# Fitting a minibinder to an actinomycete carrier domain

This site on a carrier domain-containing protein from Actinomycetes poses a mixed chemical problem. Leucine, methionine and valine side chains, which tend to avoid water, lie beside acidic groups that are costly to bury without a partner.

Target sequence: MLRKSEKGVAMNRAELAGAVRTQVALVVGVDEEEIEEGTDLREKYDIDSLELMEIGTRLEKVLGYRFQVEDFMHVRSVGDTIDLLQEQA

Starting minibinder, 71 residues: SSRERERRKRALRHLFNIAKRMARRAGAPDLIAAGYQAVFELLRNNTTDELYVILARLQAENGVPPDPEDQ

Folding the sequences together gives this model.
Amino acid sequence: MLRKSEKGVAMNRAELAGAVRTQVALVVGVDEEEIEEGTDLREKYDIDSLELMEIGTRLEKVLGYRFQVEDFMHVRSVGDTIDLLQEQA
Amino acid sequence: SSRERERRKRALRHLFNIAKRMARRAGAPDLIAAGYQAVFELLRNNTTDELYVILARLQAENGVPPDPEDQ
Repeated sequence: MLRKSEKGVAMNRAELAGAVRTQVALVVGVDEEEIEEGTDLREKYDIDSLELMEIGTRLEKVLGYRFQVEDFMHVRSVGDTIDLLQEQA
Repeated sequence: SSRERERRKRALRHLFNIAKRMARRAGAPDLIAAGYQAVFELLRNNTTDELYVILARLQAENGVPPDPEDQ
């Protein structure tokens, strides 16, 4: 009998979006309600790869996910981040 | 706070630059990638205070004077 054990985090897209927006808002210093999923974070908020990595490490702790450096070279938006997190589910 | 975020960002920027210098000395083929990889590991495991301890040590080892704004 195979068991549906819930050892890791099982979050739907809306829950992931909330978590991502929260960490972006904390690092950037804006209200999370202002953050659109499709907005290019580097361009809108004038952040660099170091700040994206800061967001990433916060997400690792909250979600139990492990990013690689290469992820930060290709992720531009909240939506991109959610898509990446869902790929590892 | 905003001041804490700026303090952490400054530490990380300085650490990134030192990491690139160290990677160059070690003959790394991609200094930017090596620098980011090093900083990413430091981000995972260190508070801002701990980052400044590491930064001061690396600055001394590499002949880089402390940034007066970090006082």

All structures and outcomes here are computed predictions, not measurements.

Initially, the binder's first helix presents Arg5, Arg8 and Lys9 to the target, and its second presents Tyr36, Gln37, Val39, Phe40, Leu43 and Arg44. Each variant is made from the parent, the best design so far, and compared with it. Residues belong to the binder unless labelled as the target's.

## Tyr36Val and Val39Glu

Our model estimates that Tyr36Val with Val39Glu greatly diminishes binding. In the parent, Tyr36 lies against target Ser49, Leu50, Met53 and Met73, and Val39 also meets target Leu50. The variant cannot be placed reliably. Losing the ring or bringing a charge to this greasy patch could be responsible, and neither swap is kept.

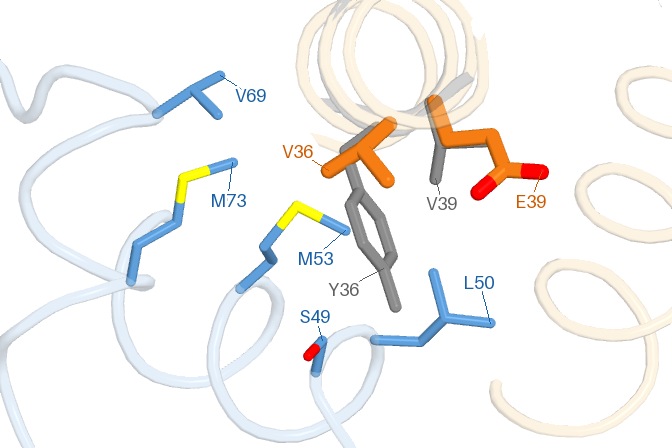
Tyr36Val and Val39Glu, with old side chains gray, new ones orange, and target Ser49, Leu50, Met53 and Met73 blue. Only one of the repeated predictions is pictured each time, with dashes for its possible hydrogen bonds; the text goes by what most predictions agree on, which may be fewer bonds.

## Arg5Thr and Lys9His

Consider Arg5Thr with Lys9His: predicted affinity falls far below the parent's. Arg5 originally rests on target Val27, while Lys9 forms a salt bridge with target Glu51. No dependable pose emerges for the variant. Shorter, largely neutral side chains probably suit this acidic region poorly, though their effects cannot be separated.

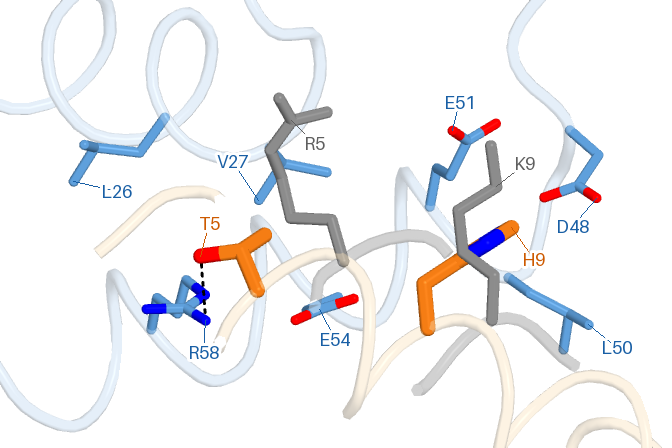
Arg5Thr and Lys9His near target Val27 and Glu51.

## Arg5Asn and Arg44Leu

The Arg5Asn/Arg44Leu variant's predicted affinity decreases sharply, and its placement is uncertain. The parent's Arg44 pairs with target Glu60 and hydrogen-bonds to the backbone of target Phe67, despite the like charge of target Arg66 nearby. Leucine can do neither, but shortening residue 5 beside target Val27 may also contribute.

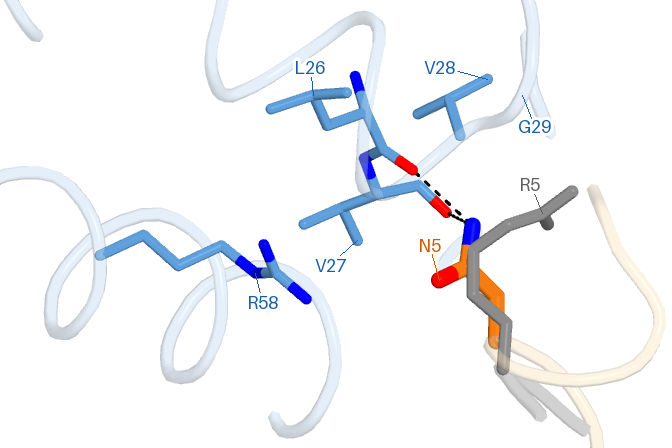
Arg5Asn near target Leu26, Val27 and Val28.

## Arg44Met

For Arg44Met, the predicted binding verdict is strongly unfavorable, with no trustworthy pose. Methionine is long and flexible, but offers no charge to target Glu60 and no hydrogen-bond donor to target Phe67. This lone swap suggests that the position needs more than reach.

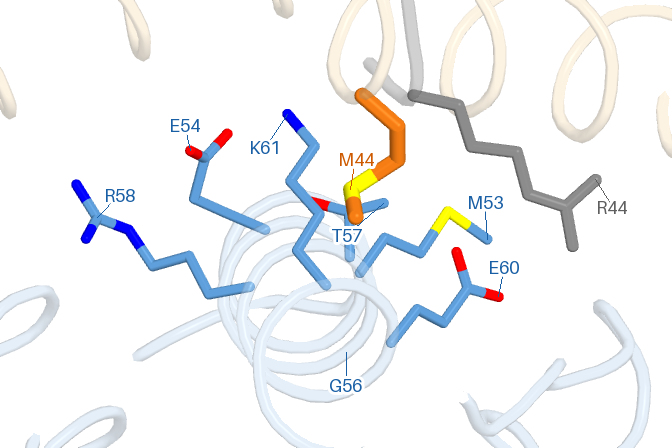
Arg44Met overlaid on the parent's pose, near target Thr57, Glu60 and Lys61.

## Arg21Leu

Our model estimates that Arg21Leu boosts binding, and this variant becomes the parent. Neither side chain at this first-helix position touches the target steadily, but contacts shift elsewhere. Arg5 leaves target Val27, gaining a hydrogen bond to the backbone of target Tyr45 and a salt bridge with target Glu51. Lys9 gains a hydrogen bond to the backbone of target Asp46. Leucine may act indirectly, by changing how the helix sits.

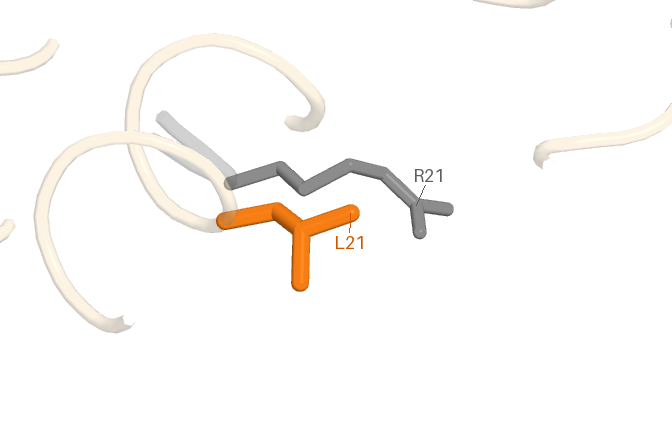
Arg21Leu, with no target residue close enough to draw.

## Arg44Lys

Consider Arg44Lys: relative to the new parent, expected affinity is greatly lowered. Here Arg44 keeps its earlier partners, also touches target Thr57, and has a backbone hydrogen bond with target Lys61. Lysine preserves the charge, yet yields no reliable complex. Arginine's broad guanidinium group may be needed to engage target Glu60 and Phe67 together.

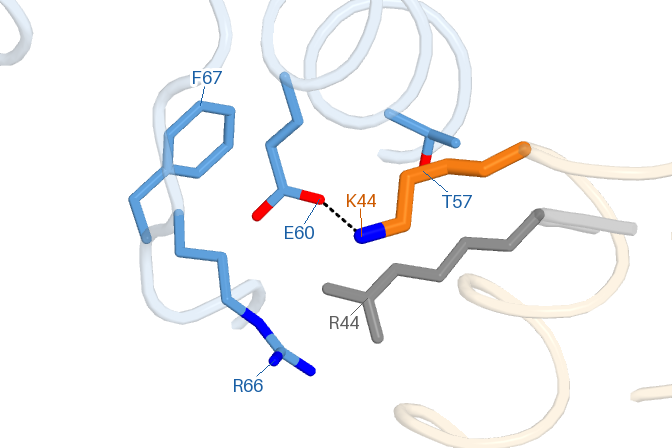
Arg44Lys with target Thr57, Glu60, Arg66 and Phe67.

## Arg44Asn

The Arg44Asn variant's computed affinity drops steeply, and its pose is unresolved. Asparagine can donate hydrogen bonds, but it is neutral and probably too short to span target Glu60 and Phe67 as arginine does.

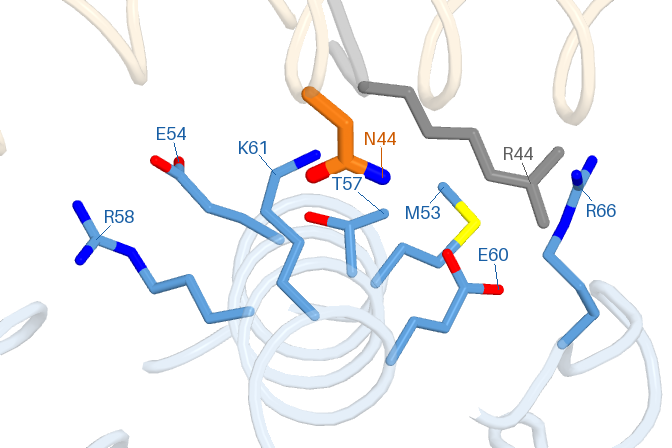
Arg44Asn overlaid on the parent's pose, near target Thr57, Glu60 and Arg66.

## Arg13Ile

For Arg13Ile, the modelled effect on binding is very unfavorable. On the parent's first helix, Arg13 forms a salt bridge with target Asp48. Isoleucine cannot pair with that acid, and its branched side chain is less suited to a helix. Either could matter, since the variant has no dependable pose to inspect.

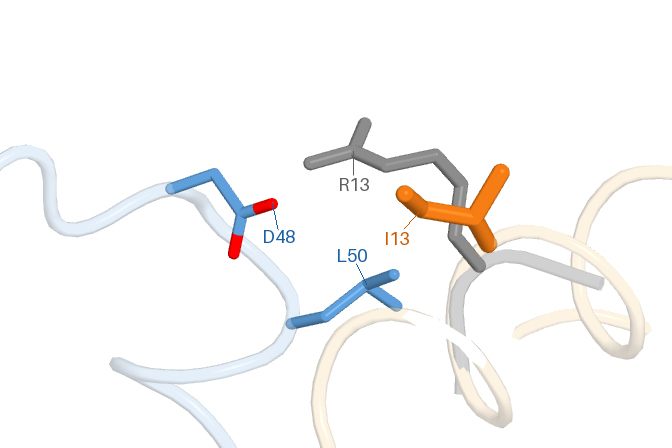
Arg13Ile overlaid on the parent's pose, near target Asp48 and Leu50.

## Phe40Glu

Our model estimates that Phe40Glu severely weakens binding. Phe40 nestles among target Met53, Thr57, Phe67 and Val69, whereas the variant finds no convincing placement. Burying a carboxylate on this mostly nonpolar surface would likely strip it of water without supplying a countercharge.

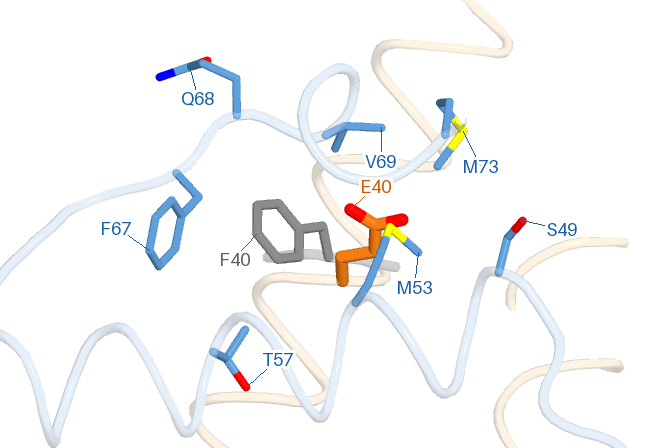
Phe40Glu overlaid on the parent's pose, among target Met53, Thr57, Phe67 and Val69.

## Phe40Met and Arg44Lys

Consider Phe40Met with Arg44Lys: predicted affinity is much lower, and the complex is uncertain. Methionine stays hydrophobic but lacks the ring that meets target Met53 and Val69. Because Arg44Lys alone already fares badly, this pair says little about methionine itself.

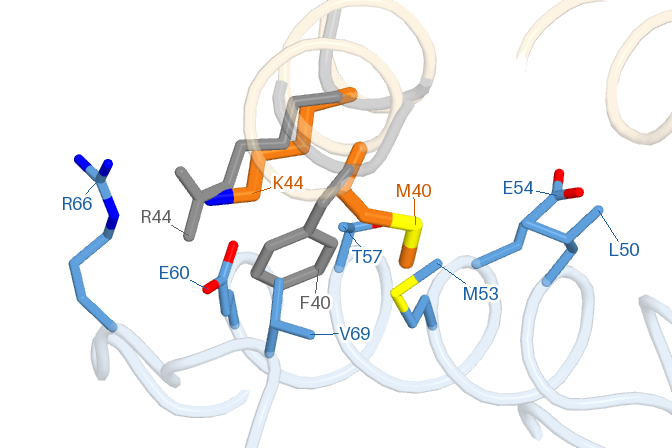
Phe40Met and Arg44Lys overlaid on the parent's pose, near target Met53, Glu60 and Val69.

## Arg5Lys

The Arg5Lys variant's expected affinity decreases greatly. Arg5 engages target Val28, Tyr45 and Glu51, while lysine only grazes target Val27 and Gly29. Lys9 also loses its hydrogen bond and salt bridge to target Asp46, and Arg44 its backbone bond with target Lys61. Arginine's shape appears to support a network that charge alone cannot hold.

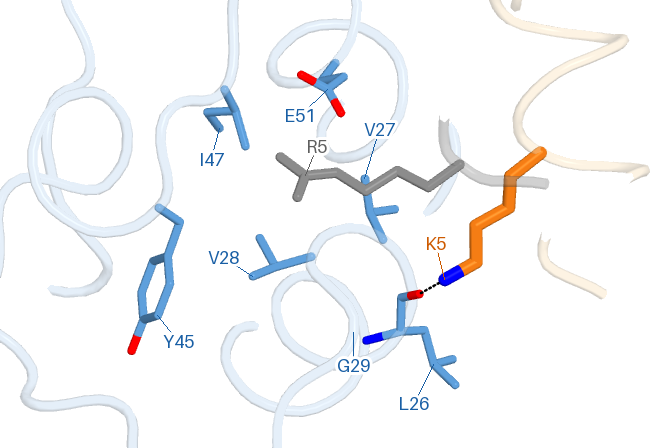
Arg5Lys with target Val27, Val28, Gly29, Tyr45 and Glu51.

## Tyr36Leu

For Tyr36Leu, the computed binding verdict is heavily unfavorable. Tyrosine covers target Ser49, Leu50, Met53 and Met73; leucine merely brushes target Ser49, Leu50, Met53 and Val69. Meanwhile, Arg5 trades its bond to target Tyr45 for contact with target Val27, and Lys9 releases target Asp46. A looser fit here may unsettle the neighboring helix.

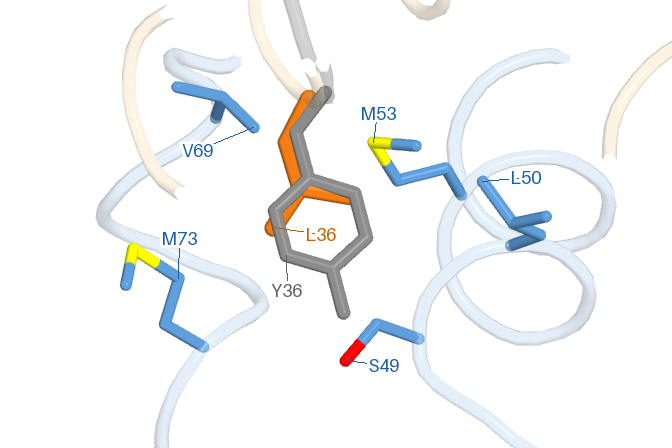
Tyr36Leu with target Ser49, Leu50, Met53, Val69 and Met73.

## Val53Pro and Gln59Glu

Our model estimates that Val53Pro with Gln59Glu greatly boosts binding, so both pass into the parent. These third-helix positions make no lasting target contact before or after. Arg8 gains a hydrogen bond to the backbone of target Val27, while Arg44 loses its contacts with target Thr57 and Lys61. Those shifts do not explain so large a gain. Proline restricts the backbone and glutamate adds charge, but neither can be credited separately.

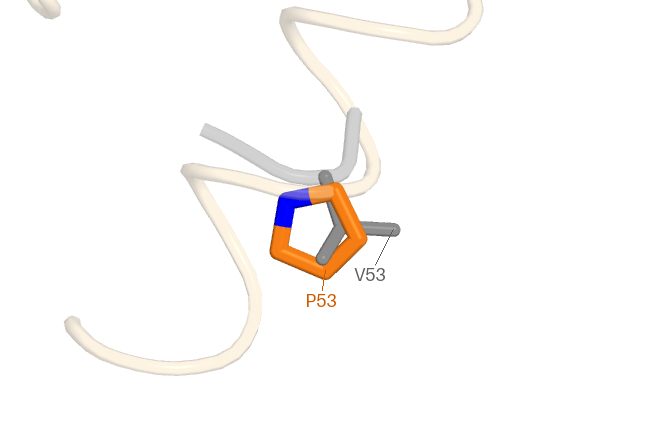
Val53Pro, with the old binder overlaid on the new pose and no target residue close enough to draw.

## Arg44Lys on the Pro53/Glu59 parent

Consider Arg44Lys in this background: predicted affinity is again far lower, with no reliable pose. The third-helix swaps apparently do not make arginine's links to target Glu60 and Phe67 dispensable.

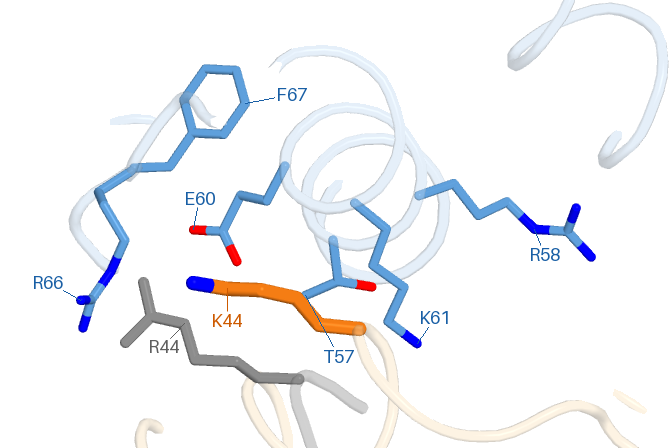
Arg44Lys overlaid on the parent's pose, near target Glu60, Arg66 and Phe67.

## His14Arg

The His14Arg variant's predicted affinity is roughly maintained, and the parent stays. Neither residue at this first-helix position holds a target contact, although Phe40 now touches target Gln68. Extra positive charge seems to offer little without a partner.

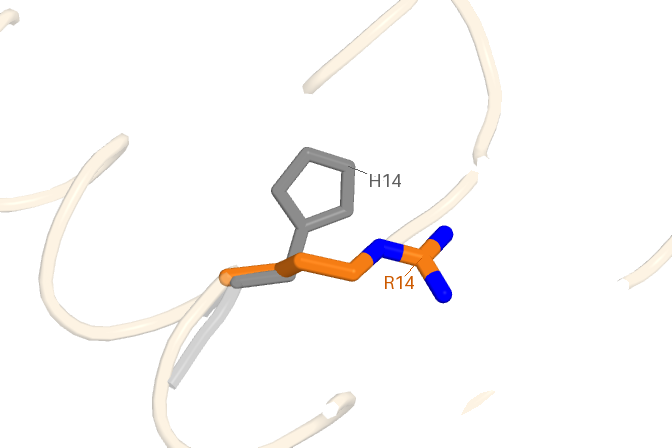
His14Arg, with no target residue near enough to show.

## Tyr36Trp and Leu43Tyr

For Tyr36Trp with Leu43Tyr, the binding prediction is strongly unfavorable. In the parent, Leu43 fits against target Met53, Glu54 and Thr57, and Tyr36 covers the patch around target Leu50. Both swaps add bulk, so crowding is plausible, but the pose is uncertain and neither can be singled out.

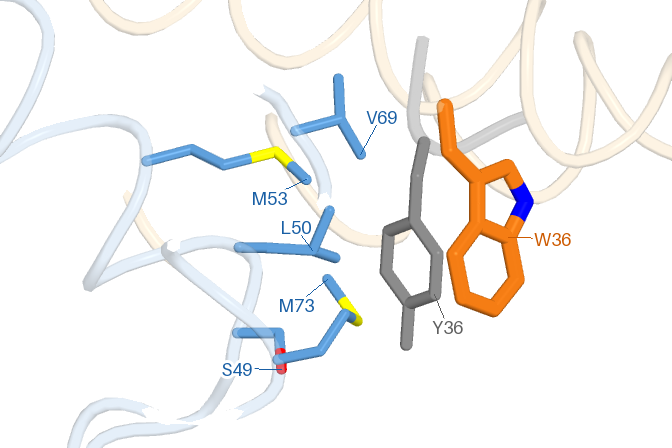
Tyr36Trp overlaid on the parent's pose, near target Leu50, Met53 and Met73.

## Gln37Met

Our model estimates that Gln37Met leaves binding about unchanged, and it is not carried forward. Both side chains lean on target Val69, suggesting that this contact accepts polar or nonpolar residues of similar length.

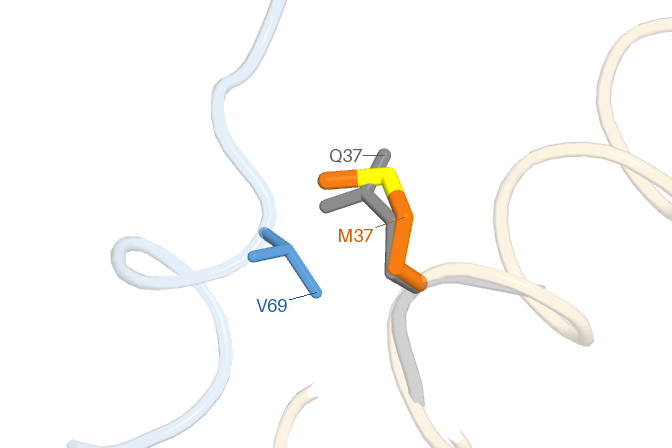
Gln37Met beside target Val69.

## The resulting design

The best design carries Arg21Leu, Val53Pro and Gln59Glu. It has a confidently modelled interface and is predicted to bind far better than the start.

Final sequence: SSRERERRKRALRHLFNIAKLMARRAGAPDLIAAGYQAVFELLRNNTTDELYPILARLEAENGVPPDPEDQ

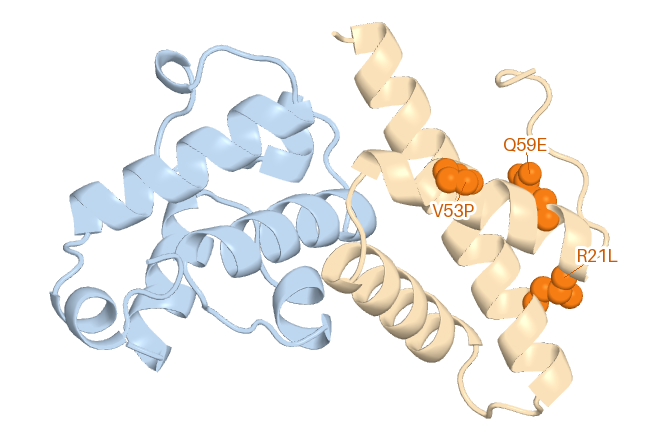
The final complex, with the target pale blue, the binder pale orange, and Leu21, Pro53 and Glu59 as orange spheres.

## What this target wants

The predictions favor a hydrophobic center flanked by well-placed positive charges. Tyr36, Phe40 and Leu43 cover the surface around target Met53, while Leu12, Phe16 and Val39 gather on target Leu50. Tyrosine at 36, phenylalanine at 40 and aliphatic residues at 39 and 43 remain the preferred set.

On one flank, Arg5, Arg8 and Lys9 meet the acidic patch of target Asp46, Glu51 and Glu54 and hydrogen-bond to the target's backbone. On the other, Arg44 links target Glu60 and Phe67. The predictions favor arginine specifically at 5 and 44, even over lysine, and favor retaining Arg13.

They argue against acids in the center, shrinking Tyr36, and enlarging 36 and 43 together. The modelled gains come from keeping the contacting side chains and changing positions outside the interface.